Side-chain replacements in a nanobody against an RsbRD N-terminal domain

The target was the RsbT co-antagonist protein RsbRD N-terminal domain-containing protein from Polyangiaceae, possibly just one domain of it. The site was a largely helical surface mixing hydrophobic, polar and charged residues. All structures here were modeled, so every binding effect is a prediction rather than a measurement.

Target sequence: MESWAAEVVELWKKNRIPLAERTLQALQQNPHVPVKSYTFEDFIQMVDGTGAMIAEELEARGSDVRDTWLNSVVPGILSQGQPLSALVGQVTMNAIVIYNLLVPLASEEHRAKIGSFIQNWYAKFNTDLVAVGLEYAKGG

Starting nanobody: QVQLQESGGGLVQPGGSLRLSCAASGTTLSSFGNGWYRQAPGKERELVASIFSPWLPNYAESVEGRFTISRDNVKNTLYLQMNSLKPEDTAMYYCRDFVSGSWGQGTQVTVSS

Predicted structure:
Amino acid sequence: MESWAAEVVELWKKNRIPLAERTLQALQQNPHVPVKSYTFEDFIQMVDGTGAMIAEELEARGSDVRDTWLNSVVPGILSQGQPLSALVGQVTMNAIVIYNLLVPLASEEHRAKIGSFIQNWYAKFNTDLVAVGLEYAKGG
Amino acid sequence: QVQLQESGGGLVQPGGSLRLSCAASGTTLSSFGNGWYRQAPGKERELVASIFSPWLPNYAESVEGRFTISRDNVKNTLYLQMNSLKPEDTAMYYCRDFVSGSWGQGTQVTVSS
């Protein structure tokens, strides 16, 4: 694993609490994301889970955690009537929070690479999330 | 690093029930997500059930309505309740903690008359 990749994995682990705090705060202030009874602990777990997805991919172990979450959670949420746009909005706000907190903390040597990685990873995550949601809407 | 140990497997007749346990040690089982997988001889390991807090569990189509995944955070243990077992459920069963990436050693389930 390259040094910039090791740094982003460590930044995620070291900053899990402030990431969760800012994500919760940002979503509470955004009227376009439906309010759900998420706890602060739920946000910590989401940060840890996302960190695990990223670590798996950066260590060249595949994307099983990310794919399992997408295929398990997206259909379940949609079957209960929550709109796909709310999921996209939540993921997008998470991406913004993570970028804004972690990129300034990255070493000067790796900062641009880490910033680009975060943006591209979340863009792909949202693309795949929409694809799963649209497939569910077709009846499976 | 979490360490996982499965138990509760065994030989059972078709239509029977088993409850698998996955005890976690070293650290706590992540509440983000956990899963049960199985691998039959000559087949690839497949996801059987997953639970991602706070969302509802998800199941493979072949076990829907027969299997139930649950987690006990006090006992730091993941469970799989398996009812109406069929010969096709025969496999080595593994638990997984999605945050740590850890796997258990597996417990054998054999459904045979």
């Amino acid at each position: 694993m390259e040094s910039w990749a090791a740094e982003v994995v460590e930044l995620w682990k070291k900053n899990r609490i402030p990431l969760a705090e800012r994500t919760l705060q940002a979503l509470q202030q955004n009227p376009h994301v439906p309010v759900k009874s998420y706890t602060f602990e739920d946000f910590i777990q989401m940060v840890d889970g996302t960190g695990a997805m990223i670590a798996e991919e950066l260590e060249a172990r595949g994307s099983d955690v990310r794919d399992t979450w997408l295929n398990s959670v997206v259909p379940g949420i949609l079957s209960q009537g929550q709109p796909l746009s709310a999921l996209v909005g939540q993921v997008t706000m998470n991406a913004i929070v993570i970028y804004n907190l972690l990129v300034p903390l990255a070493s000067e040597e790796h900062r641009a690479k880490i910033g680009s990685f975060i943006q591209n990873w979340y863009a792909k995550f949202n693309t795949d999330l929409v694809a799963v949601g649209l497939e569910y809407a077709k009846g499976g | 690093q979490v360490q996982l140990q499965e138990s509760g497997g065994g030989l059972v007749q078709p239509g029977g029930s088993l409850r698998l346990s996955c005890a976690a040690s070293g650290t706590t089982l992540s509440s983000f997500g956990n899963g049960w997988y199985r691998q039959a001889p000559g087949k690839e390991r497949e996801l059987v059930a997953s639970i991602f807090s706070p969302w509802l569990p998800n199941y493979a189509e072949s076990v829907e309505g027969r299997f139930t995944i649950s987690r006990d955070n006090v006992k730091n243990t993941l469970y799989l309740q398996m009812n109406s077992l069929k010969p096709e459920d025969t496999a080595m069963y593994y638990c997984r903690d999605f945050v740590s990436g850890s796997w258990g050693q597996g417990t054998q389930v054999t459904v045979s008359s």

Numbering runs sequentially along each chain rather than following an antibody scheme. Each candidate was made from, and compared with, the reference: the best design up to that point, initially the starting nanobody. Every replacement was in the binder.

1. L56V/F98H yielded a binder predicted to grip the target less firmly than the reference. In CDR2, V56 packed against target Q80, which the leucine had only grazed. In CDR3, F98 had rested on target V65 and T68, but the more polar histidine kept only T68. Binder P54 gained contact with target D42, while binder S30 lost its hydrogen bond to target Q45 and binder R96 its salt bridge to target E56. These losses probably outweighed the gains.

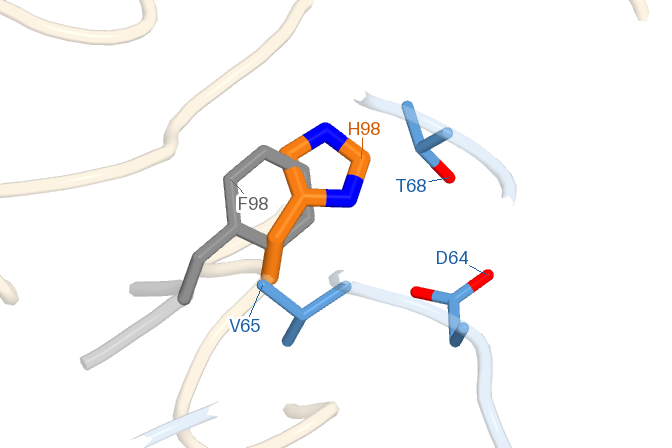
F98H near target D64, V65 and T68, with the old side chain gray, the new one orange and target residues blue. The close-ups each come from a single predicted structure, whose polar contacts are dashed; the text goes by what most predictions agree on, which may be fewer bonds.

2. The F52Y/P54M variant was predicted to bind far less tightly than the reference. In CDR2, F52 had packed against target T68, W69, S72 and V73, and P54 against target Y38. The candidate could not be placed reliably on the target. An added hydroxyl might have crowded that patch, or losing proline might have loosened the loop.

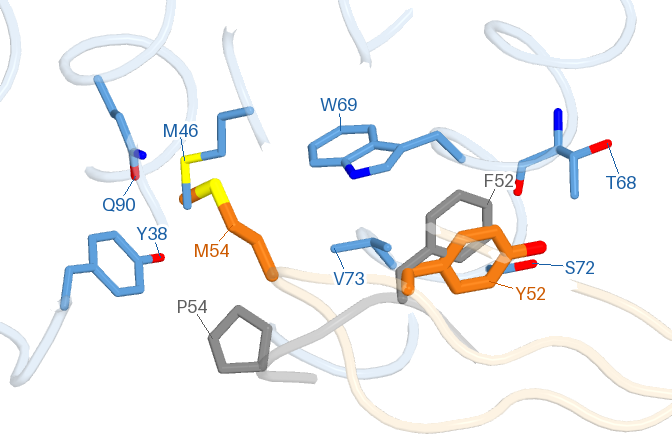
F52Y/P54M laid onto the reference pose, with target Y38, M46, T68, W69, S72, V73 and Q90.

3. For N58Q, the predicted outcome was a large loss of affinity. This CDR2 residue touched target S72 both before and after, but the binder shifted on the target. Glutamine carries the same amide one carbon farther out, so the extra length may have been hard to accommodate.

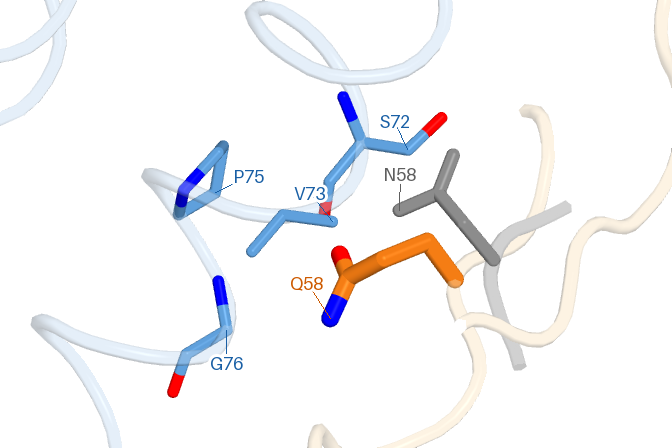
N58Q beside target S72, V73, P75 and G76.

4. Once S30T/F52N was in place, the modeled binder held the target much more loosely, and no dependable pose emerged. S30 in CDR1 had hydrogen-bonded to target Q45. Threonine retains a hydroxyl, whereas asparagine cannot supply the broad nonpolar face that F52 had laid against target W69 and V73. That made F52N the likelier cause, though it was not isolated.

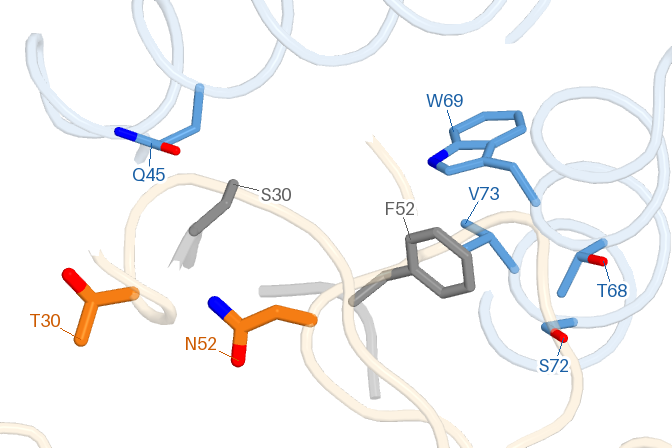
S30T/F52N laid onto the reference pose, with target Q45, T68, W69, S72 and V73.

5. With F32A/S50T, the binder appeared in the prediction to bind far less tightly. F32 in CDR1 had packed against target Q45, M46, G49, M53 and W69, while its backbone hydrogen-bonded to Q45. S50 in CDR2 had hydrogen-bonded to target S72. The candidate sat in a different pose, with A32 merely brushing target V65 and T50 target V73.

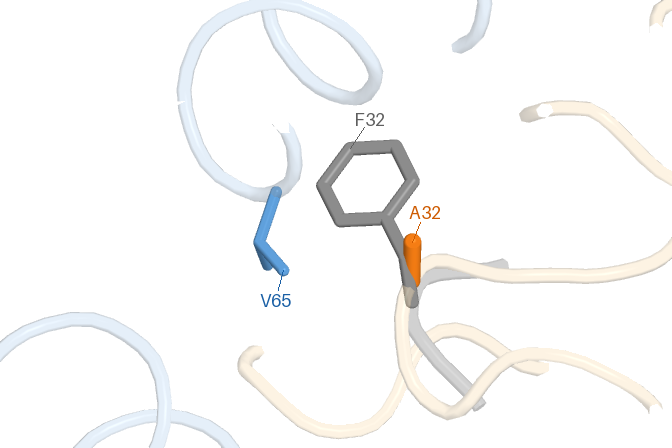
F32A near target V65, with the old binder laid onto the new pose.

6. F32L yielded a binder expected to grip the target less firmly than the reference. The pose again changed, and L32 made no lasting target contact. Leucine is hydrophobic but branched and smaller than phenylalanine, suggesting that this patch needed the ring's size or flat shape as well as its nonpolar character.

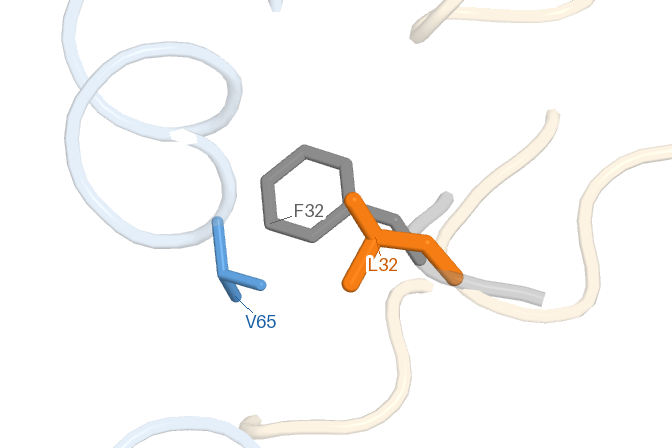
F32L near target V65, with the old binder laid onto the new pose.

7. Taken alone, F32T was predicted to leave the binder much weaker than the reference. The small, polar threonine kept none of the ring's contacts, and the binder settled in a different pose. Alanine, leucine and threonine had each displaced the binder, which suggested that F32 anchored it.

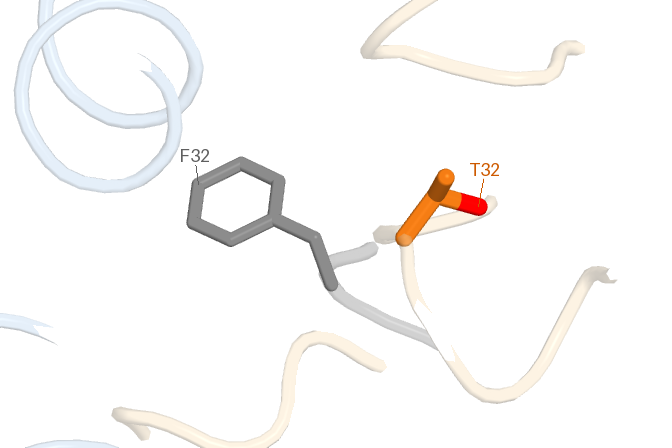
F32T with the old binder laid onto the new pose and no target residue near enough to draw.

8. For F52L/N58D, the computed outcome was a large loss of affinity, with no trustworthy pose. Leucine removed the ring that had covered target T68, W69, S72 and V73, and aspartate replaced the neutral amide beside target S72 with a negative charge. Either could have been responsible.

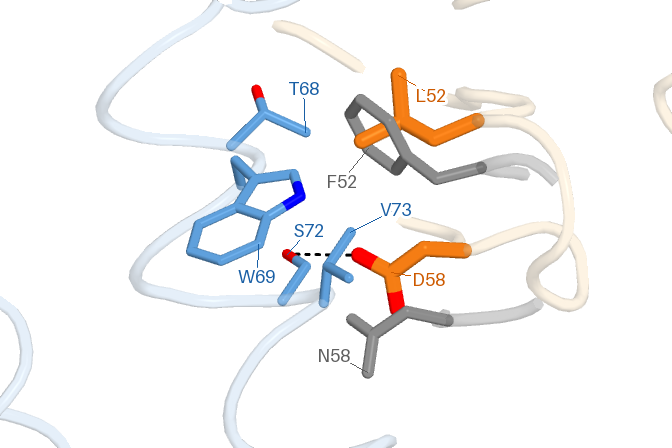
F52L/N58D with target T68, W69, S72 and V73.

9. Once N58F was introduced, the binder was predicted to hold the target far more loosely. Asparagine had fitted against target S72, but with phenylalanine the model found no convincing placement. As with glutamine, a larger side chain apparently lacked room.

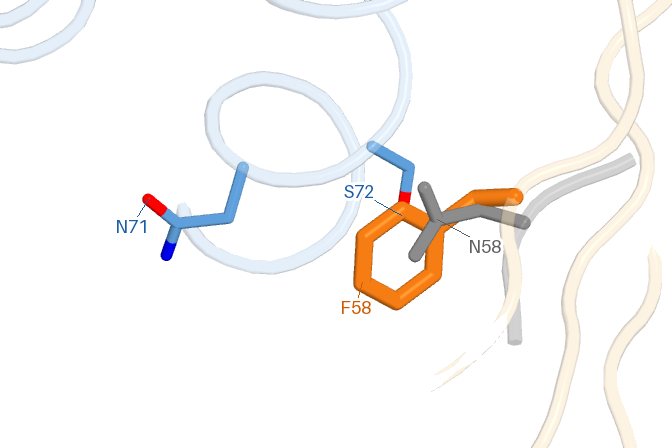
N58F beside target N71 and S72.

10. With N58S, the modeled binder appeared to bind more tightly. Serine preserved the contact with target S72, and binder L56 now packed against target Q80. The shorter side chain may have let CDR2 settle closer, consistent with the losses from larger residues here. N58S was carried forward as the new reference.

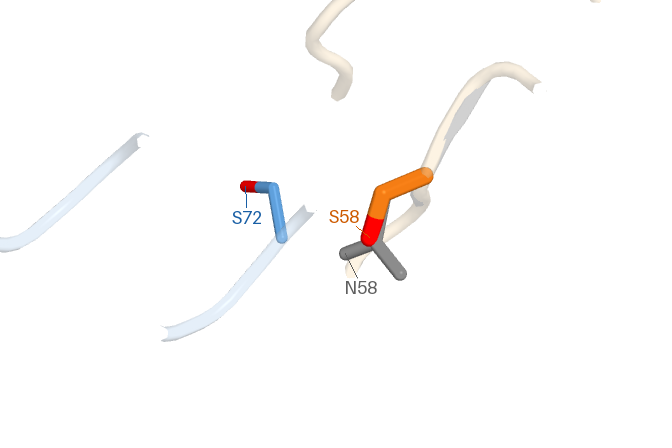
N58S beside target S72.

11. R96N yielded a binder predicted to grip the target far less firmly, and its pose was left uncertain. In the reference, this CDR3 arginine formed salt bridges with target E56 and D64. Short, neutral asparagine has neither the reach nor the charge for that role, which probably explained the loss.

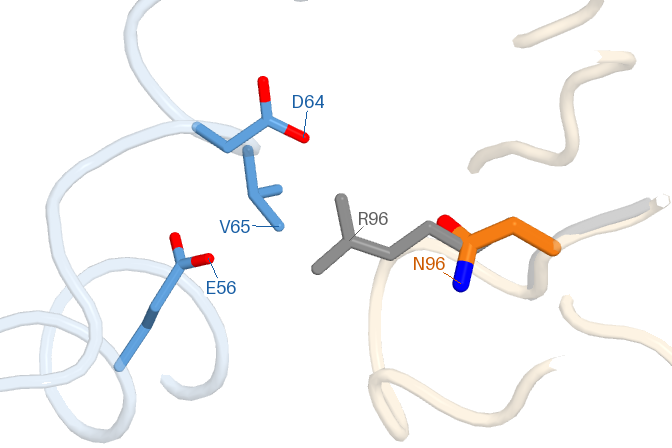
R96N laid onto the reference pose, with target E56, D64 and V65.

12. Taken alone, the S53K variant might well bind about as tightly as the reference, by prediction. In CDR2, lysine only grazed target D42, as serine had, despite its complementary charge. Hydrogen bonds appeared between the backbone of binder S31 and target Q45, and between binder W55 and target Y38, without a clear benefit. The replacement was not kept.

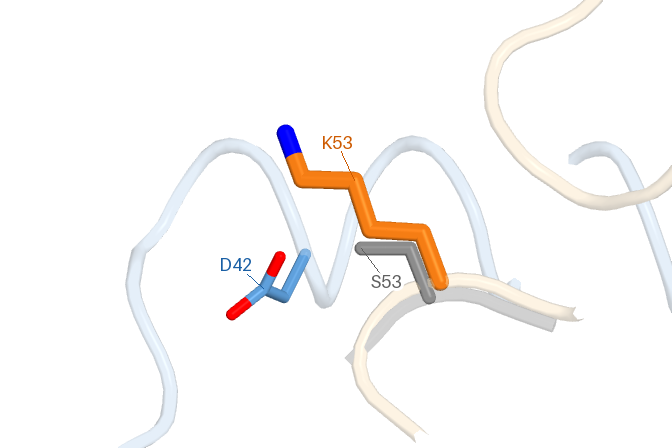
S53K near target D42.

13. For T28S/S53K, the predicted outcome was essentially no change in affinity. Position 28 in CDR1 made no stable target contact as either residue. This time K53 did form a salt bridge with target D42, but such pairs may gain little when water competes for both charges. The reference stayed the same.

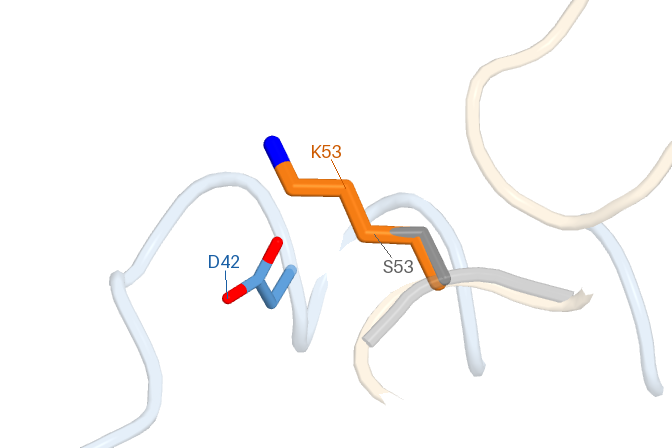
S53K, from the T28S/S53K candidate, near target D42.

14. Once S31D/W55F was in place, the binder was expected to bind much more loosely. S31 in CDR1 had hydrogen-bonded to target Q45, but aspartate made no persistent contact. W55 in CDR2 had packed against target M46, W69, V73 and I77; the smaller phenylalanine met target W69 and F125 in a different pose. The new charge and the reduced ring could not be judged separately.

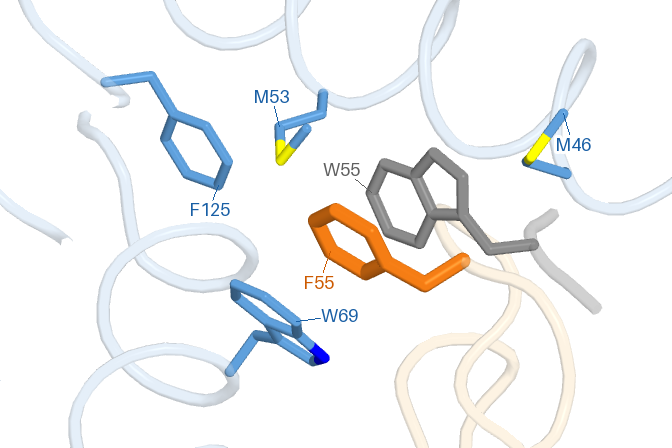
W55F with target M46, M53, W69 and F125, the old binder laid onto the new pose.

15. With S53K/P57A, the binder appeared in the prediction to bind more tightly. K53 formed a salt bridge with target D42, while CDR2 position 57 made no consistent target contact before or after. Binder framework residue Y37 gained packing against target D64, binder W55 against target Q80, and binder L56 against target V73. Binder F32, P54 and W55 lost contact with target M53, Y38 and M46, respectively. Since S53K alone had been neutral, removing the proline may have let the loop reseat, though P57A was never tried without the lysine. Both replacements were kept.

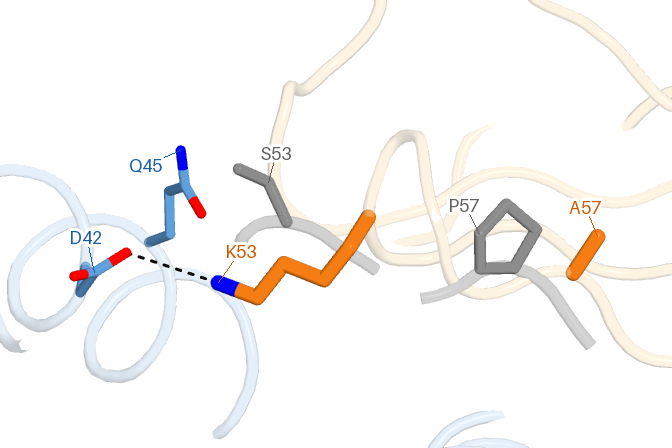
S53K/P57A with target D42 and Q45.

The best design overall therefore carried S53K/P57A/N58S. It had a confidently modeled interface and was predicted to bind far more tightly than the starting nanobody.

Final nanobody: QVQLQESGGGLVQPGGSLRLSCAASGTTLSSFGNGWYRQAPGKERELVASIFKPWLASYAESVEGRFTISRDNVKNTLYLQMNSLKPEDTAMYYCRDFVSGSWGQGTQVTVSS

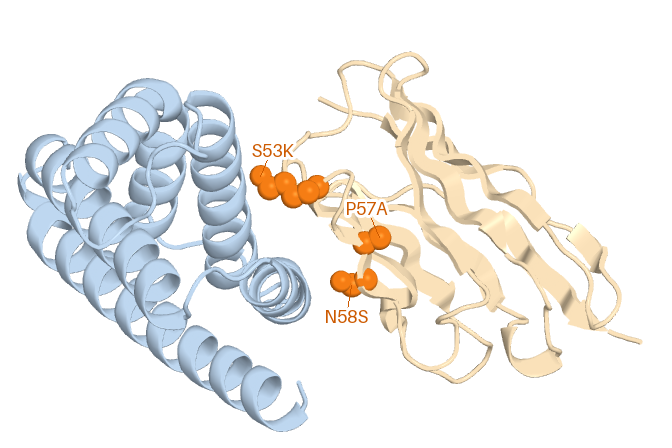
The final complex, with the target pale blue, the binder pale orange and side chains differing from the start as orange spheres.

Against this target, the predictions favored two aromatic anchors: binder F32 against target Q45, G49 and W69, and binder F52 against target T68, W69, S72 and V73. The evidence was firmer for F32, since F52 was only changed alongside other residues. They also favored a long, positive side chain at binder position 96, where arginine paired with target E56 and D64 despite the nearby target R61. Binder position 58 did best with a small polar residue, its serine finally hydrogen-bonding to target S72. Binder K53, facing target D42, helped only together with A57.

Binder S31, W55 and F98 were best left in place, although that evidence came from paired replacements. The changes to avoid, by these predictions, were smaller nonaromatic residues at binder position 32, larger ones at 58, and a short, neutral residue at 96.